The target was the UPF0102 protein KDK70_00660 from an unclassified Myxococcales bacterium, or possibly one domain of it. The site lay along a helix and the neighboring loops and strands.

Target sequence: MERIVAEHLAAHGLEIVARNYASAGAEVDLVARASAVAGAPTYVFIEVRSRSSAEHGDPAETVDRRKQRRIIRAATAWLVEHDLWERVEIRFDVVTVTGDEPPRWIPGAFEA

The binder was a 125-residue nanobody with the usual binding loops, CDR1, CDR2 and CDR3. Numbering is sequential along each chain and follows no antibody scheme.

Starting binder sequence: QVQLVESGGGSVQAGGSLRLSCVASGDISDFLAVGWFRQAPGKEREGVAALIVVVDKPYYADSVKGRFTVSLDNAKNTVYLQMNSLKPEDTALYYCAAAADRIGKVFSESLYDYWGQGTQVTVSA

Co-folded model of the target and the binder:
């Protein structure tokens, strides 16, 4: 599932720089770099969600606050470990895959 | 809801040392960052030291580098600021602050969600 999303994002101009990053008791599914027009590049931290059906429960694109905090923690660790803290723009995206449907990509799904 | 309580302030002569403590009511390891700020009379509050908790990475203002050390004791749920070689210009009300889930500049006040009430440090010539 994540491989399909990584290919989708790459086809749309994001460079995948890490997969299944885990640190500090938290995880993020994909880390990507978007080219900057001017200035520092933007690093995108991506949560991949998978559902067999989208008819029930919370909207597939919504990540609850507890999960957001874990993703933000992982992103913080990644940025510091790569010496990028305070040097780059960041964004948090969600990609939802429902059955065999094309991935649904929500840029900027939440903020840190 | 998180509460932060500072202690350890007091009066000391120049060249002396003090250790400030900040006890958190919640689990301090769940924060992204903790920081120490200070406000001298007639001045704006400024960042002094910060710790990116998740990776144990400290940051210091230039004015205190080499003299101050920030640290964390998870077992006691306490953040410390060790202040050595104190100068009269270090006289200020010192605040502990914590950031739960925002990423930004460690010395920007807007990063921090929770603040203590402050502890006074007075350094006489």
């Amino acid at each position: 599932m994540e491989r399909i999303v990584a290919e989708h994002l790459a086809a749309h101009g994001l460079e995948i720089v890490a997969r299944n990053y885990a640190s500090a008791g938290a995880e993020v599914d994909l880390v990507a770099r978007a080219s900057a027009v001017a200035g520092a590049p933007t690093y995108v931290f991506i949560e991949v969600r998978s559902r067999s059906s989208a008819e029930h429960g919370d909207p597939a694109e919504t990540v609850d606050r507890r999960k957001q905090r874990r993703i933000i923690r992982a992103a913080t660790a990644w940025l510091v470990e790569h010496d990028l803290w305070e040097r780059v723009e960041i964004r948090f995206d969600v990609v939802t895959v429902t059955g065999d449907e094309p991935p649904r990509w929500i840029p900027g799904a939440f903020e840190a | 809801q998180v509460q932060l309580v500072e202690s350890g302030g007091g009066s000391v002569q120049a060249g002396g040392s003090l250790r400030l403590s900040c006890v958190a009511s919640g689990d301090i390891s769940d924060f992204l960052a903790v920081g120490w700020f200070r406000q001298a009379p007639g001045k704006e509050r400024e960042g002094v030291a910060a710790l990116i908790v998740v990776v144990d990475k400290p940051y210091y203002a230039d004015s205190v580098k080499g003299r101050f050390t920030v640290s964390l004791d998870n077992a006691k749920n306490t953040v410390y600021l060790q202040m050595n070689s104190l100068k009269p210009e270090d006289t200020a009300l010192y605040y502990c602050a914590a950031a739960a889930d925002r990423i930004g500049k460690v010395f920007s006040e807007s990063l921090y969600d929770y603040w203590g009430q402050g502890t006074q440090v007075t350094v006489s010539a």

All structures and binding effects here are computed estimates that experiments would have to confirm.

## Step 1: Y59S

Binder Tyr59, in CDR2, grazed target Trp85. Given Y59S, the binder was predicted to bind about as well as the starting design, which was kept. Serine made no lasting contact, and binder Val54 and Asp101 lost their packing on target Ala24 and Arg69, respectively. The ring apparently contributed little at this stage.

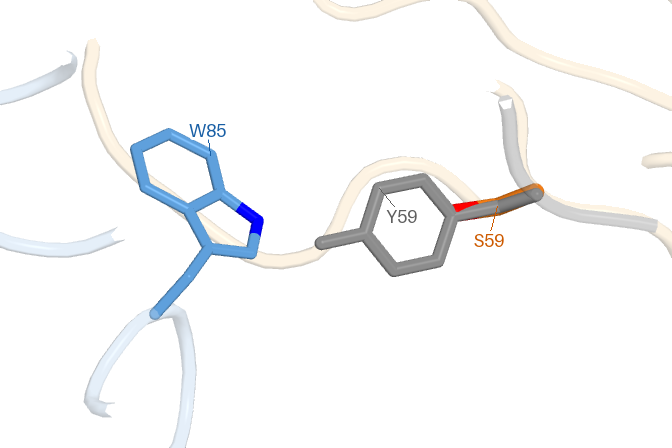
Y59S near target Trp85, with the old side chain in gray, the new one in orange and target residues in blue. Dashes in these pictures mark polar contacts in a single prediction; the text goes by what most predictions agree on, which may be fewer bonds.

## Step 2: V55P

Binder Val55, in CDR2, rested on Ala77 and Val80 of the target helix. The modelled interface after V55P was less stable, and the mutation was dropped. Proline kept those contacts, but its neighbor Val54 left target Arg73 and Thr76, while binder Ile52 gained target Val80. Proline's constrained backbone may have shifted the loop.

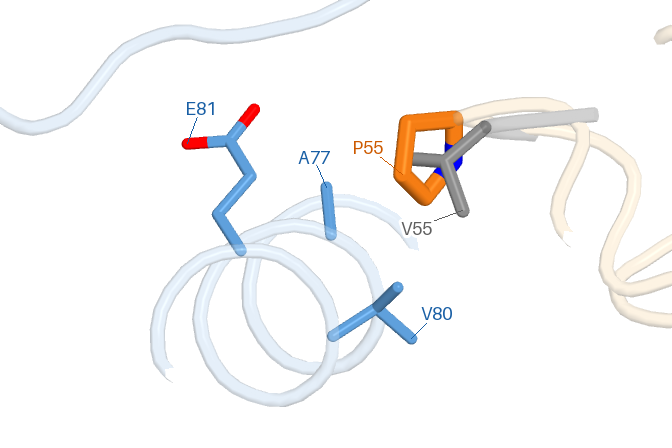
V55P with target Ala77, Val80 and Glu81.

## Step 3: V55W+K105D

V55W replaced the same valine, and K105D replaced a CDR3 lysine lying against target Glu86. The predicted effect was strongly unfavorable, and neither was kept. The binder could not be placed reliably. Tryptophan may have crowded the helix, or aspartate may have repelled the glutamate.

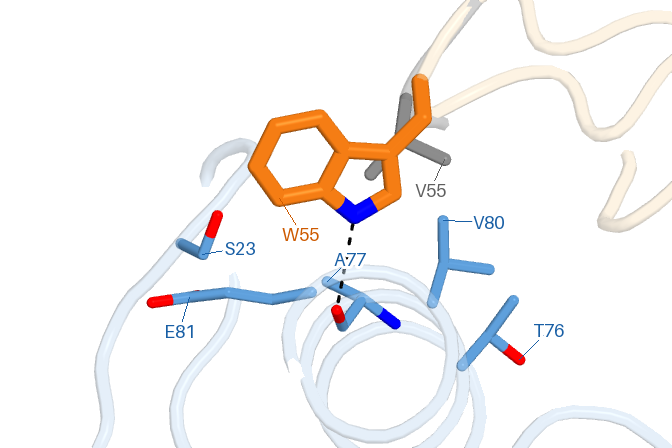
V55W with target Ser23, Thr76, Ala77, Val80 and Glu81.

## Step 4: D30E

Binder Asp30, in CDR1, only brushed target Arg69 and Arg73. With D30E, binding was expected to be about the same, so the starting design stayed. Glutamate brushed Arg73 alone. Lengthening a peripheral side chain while keeping its charge seemed to matter little.

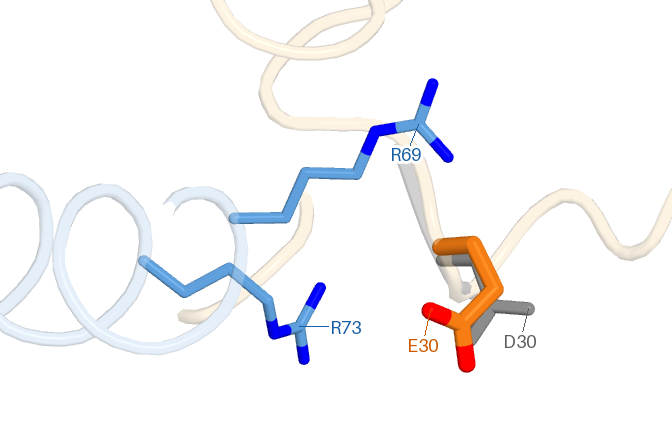
D30E near target Arg69 and Arg73.

## Step 5: K57N

Binder Lys57, in CDR2, lay against target Val80. The computed interface after K57N was more stable, making this the best design so far. Asparagine kept the contact, and binder Ile52 now reached Val80 too. A shorter, uncharged residue may have suited this hydrophobic spot, although the Ile52 contact had also appeared with V55P and was no guarantee of improvement.

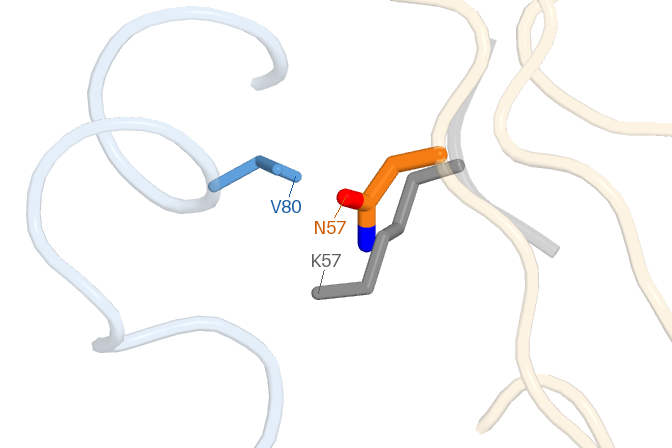
K57N beside target Val80.

## Step 6: I52V+V55W

In CDR2, Ile52 covered target Val80 and Trp85, while Val55 touched target Ala77 and Val80. The computed effect of I52V+V55W was strongly unfavorable, and the K57N design stayed. No trustworthy complex emerged. Tryptophan's bulk was again a suspect, though shortening Ile52 could also have loosened the packing.

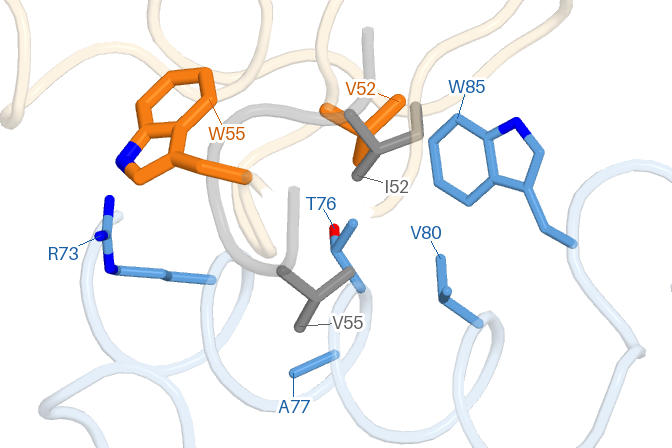
I52V+V55W with target Arg73, Thr76, Ala77, Val80 and Trp85.

## Step 7: D30Q+V55Y

Binder Asp30 lightly touched target Arg73, and Val55 sat on the target helix. Given D30Q+V55Y, the binder was predicted to bind far worse, and both were discarded. Its position on the target was uncertain. Another aromatic at 55 suggested crowding, but the lost charge at 30 could not be ruled out.

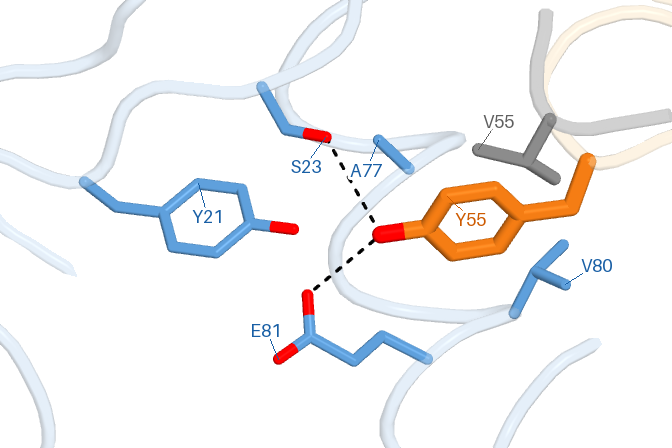
V55Y with target Tyr21, Ser23, Ala77, Val80 and Glu81.

## Step 8: D101S

Binder Asp101, in CDR3, formed a salt bridge with target Arg65 and leaned on target Arg69. The modelled interface after D101S was less stable, so aspartate stayed. Serine only skimmed target Ile72 and Ala112, and binder Ile103 lost target Leu79. In this setting, apparently nothing made up for the missing charge pair.

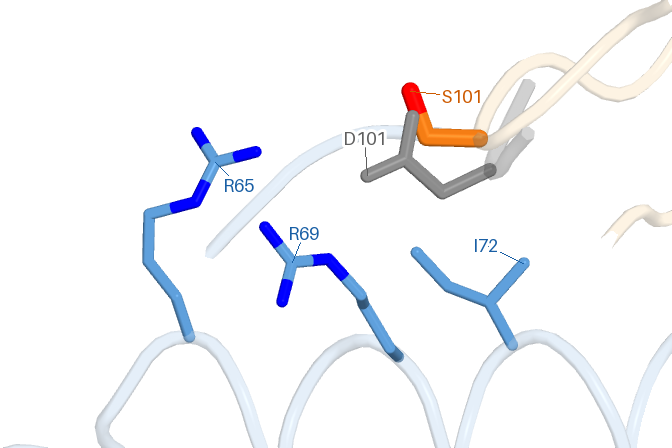
D101S with target Arg65, Arg69 and Ile72.

## Step 9: L32S

Binder Leu32, in CDR1, nestled against target Ile72 and Arg73. The predicted effect of L32S was strongly unfavorable, and leucine was retained. Serine held no stable contact, and binder Arg102 lost target Ala112. A small polar residue probably could not cover the isoleucine and the arginine's hydrocarbon stem.

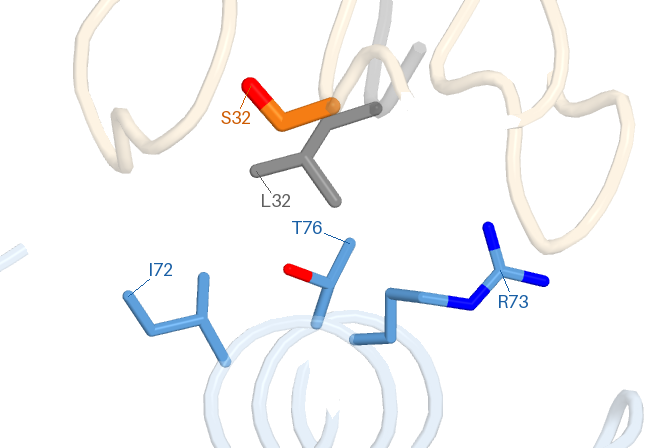
L32S with target Ile72, Arg73 and Thr76.

## Step 10: V55F

This step changed only binder Val55, the partner of target Ala77 and Val80. With V55F, binding was expected to be far worse, and valine stayed. No reliable binding arrangement was found. Here an aromatic ring alone was enough, suggesting that limited room against the helix also mattered with tryptophan and tyrosine.

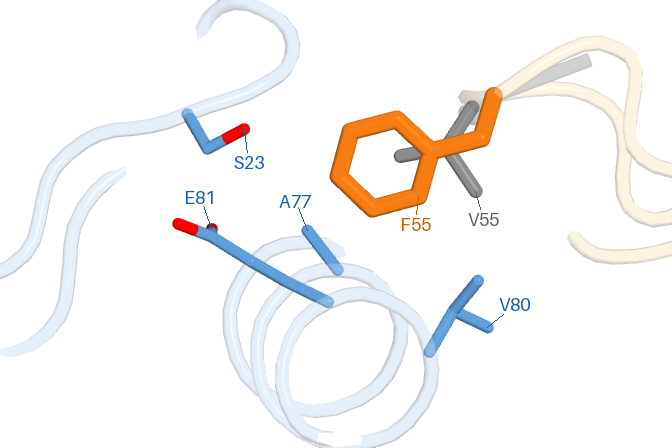
V55F with target Ser23, Ala77, Val80 and Glu81.

## Step 11: I103G

Binder Ile103, in CDR3, sat among target Ile72, Leu79, Trp85, Ile90 and Ala112. The computed interface after I103G was far less stable, and the mutation was dropped. The binder had no dependable placement. Glycine probably left this hydrophobic pocket empty and made the loop more flexible.

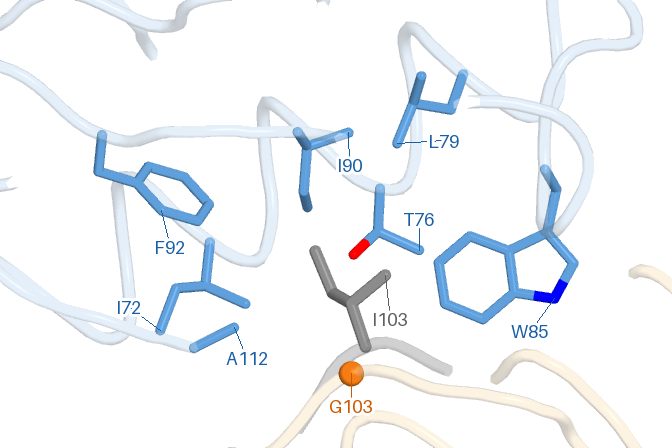
I103G with target Ile72, Thr76, Leu79, Trp85, Ile90, Phe92 and Ala112.

## Step 12: I103M+K105L

Binder Ile103 occupied that pocket, and Lys105 lay against target Glu86. The predicted effect of I103M+K105L was unfavorable, and neither was kept. Methionine stayed in the pocket, exchanging target Leu79 for Thr76 and Phe92, and leucine still touched Glu86. Binder Ile52 lost target Val80, and binder Gly104 lost a backbone hydrogen bond to target Trp85. Either methionine's different shape or the loss of positive charge beside Glu86 could have been responsible.

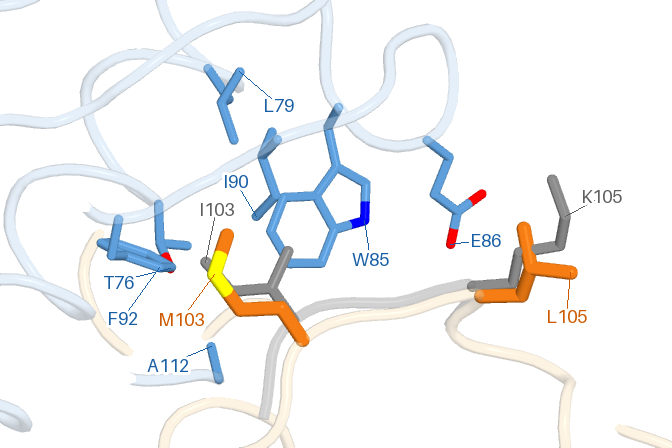
I103M+K105L with target Thr76, Leu79, Trp85, Glu86, Ile90, Phe92 and Ala112.

## Step 13: I52E+N57P

Binder Ile52 and Asn57 both touched target Val80, and Ile52 also met target Trp85. Given I52E+N57P, the binder was predicted to bind far worse, so both were discarded. The complex could not be modelled with confidence. Burying a charge on hydrophobic residues is costly, and proline may have distorted CDR2, but their effects were not separated.

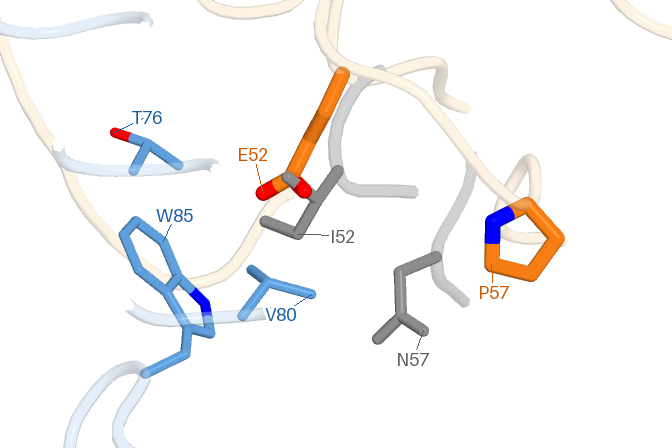
I52E+N57P with target Thr76, Val80 and Trp85.

## Step 14: I103S

This step returned to binder Ile103, in the pocket beside target Trp85. The modelled interface after I103S was far less stable, and isoleucine stayed. As with glycine, the binder's placement was unreliable. Both results suggested that the pocket needed a sizable nonpolar side chain.

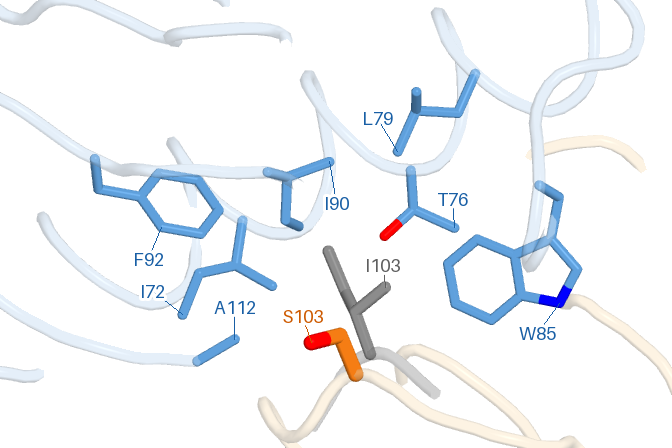
I103S with target Ile72, Thr76, Leu79, Trp85, Ile90, Phe92 and Ala112.

## Step 15: L111Y

Binder Leu111, in CDR3, had no persistent contact with the target. The computed effect of L111Y was favorable, and it joined K57N in the best design so far. Tyrosine just reached target Trp85. So light a touch hardly explained the gain, though the ring may have helped support the loop.

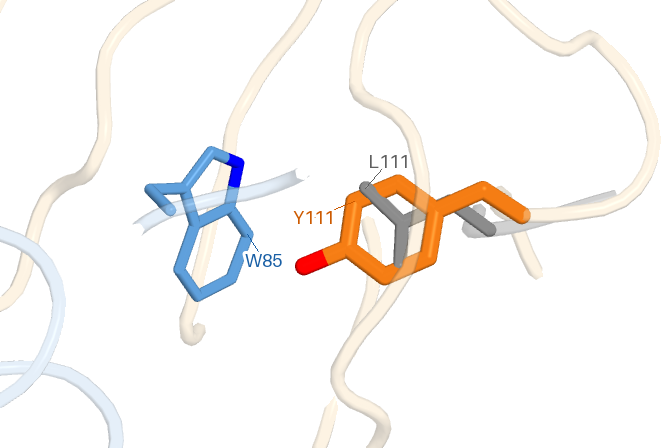
L111Y near target Trp85.

## Step 16: D101S+V106T

Binder Asp101 now formed salt bridges with target Arg65 and Arg69. Val106, also in CDR3, rested on target Trp85 and made a backbone hydrogen bond to target Glu86. With D101S+V106T, binding was expected to improve, and the pair entered the best design so far.

Ser101 made a backbone hydrogen bond to Arg65. Thr106 kept the backbone bond to Glu86 and added hydrogen bonds to Trp85 and Glu86. Binder Phe31 gained a backbone bond to target Arg73, while binder Val54 and Val55 reached target Ala77 and Glu81, respectively. Since D101S had been unfavorable earlier, threonine's hydroxyl was a plausible source of the gain, but V106T was never tried alone and Tyr111 was now present too.

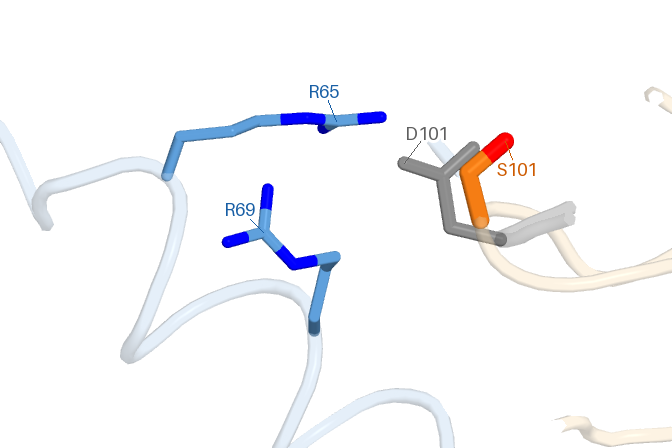
D101S near target Arg65 and Arg69.

## Step 17: T106I

Binder Thr106 was hydrogen bonded to target Trp85 and Glu86. The computed interface after T106I was less stable, so threonine stayed. Isoleucine kept only the backbone bond to Glu86. Binder Val55 lost target Glu81, and binder Ser101 lost its bond to target Arg65. This supported a role for the hydroxyl, although isoleucine's greater size may also have mattered.

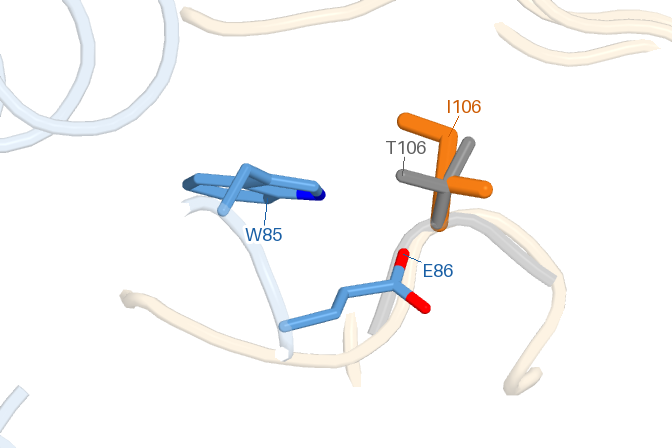
T106I with target Trp85 and Glu86.

## The resulting design

The best design overall came from step 16 and carried K57N+D101S+V106T+L111Y. It was predicted to bind far better than the starting nanobody, with a confidently modelled interface.

Final binder sequence: QVQLVESGGGSVQAGGSLRLSCVASGDISDFLAVGWFRQAPGKEREGVAALIVVVDNPYYADSVKGRFTVSLDNAKNTVYLQMNSLKPEDTALYYCAAAASRIGKTFSESYYDYWGQGTQVTVSA

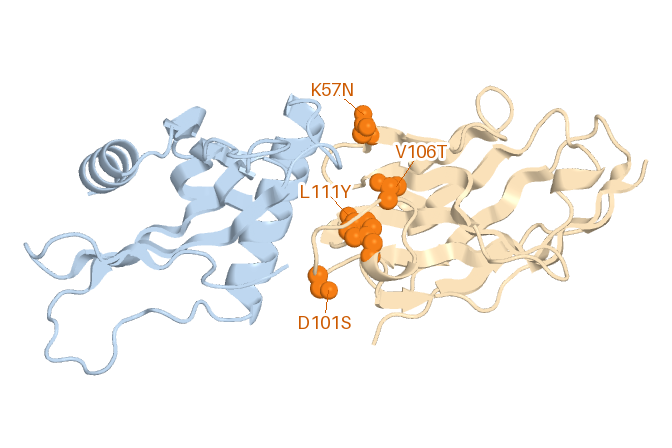
The final complex, with the target in pale blue, the binder in pale orange and side chains that differ from the start as orange spheres.

The predictions favored a hydrophobic center. Binder position 103 needed a sizable nonpolar side chain, with isoleucine finally lying among target Ile72, Thr76, Trp85, Ile90 and Phe92. Position 32 favored leucine against target Ile72 and Arg73, and position 55 a compact valine against target Ala77 and Val80. Ile52 spanned target Val80 and Trp85, and Lys105 lay beside target Glu86, but neither was tested alone.

Around that center, the predictions favored asparagine at binder position 57, tyrosine at 111, and threonine at 106 for hydrogen bonding to target Trp85 and Glu86. Serine at 101 succeeded only alongside Thr106 and Tyr111. The changes to avoid were aromatics or proline at 55, serine at 32, glycine or serine at 103, and isoleucine in place of Thr106.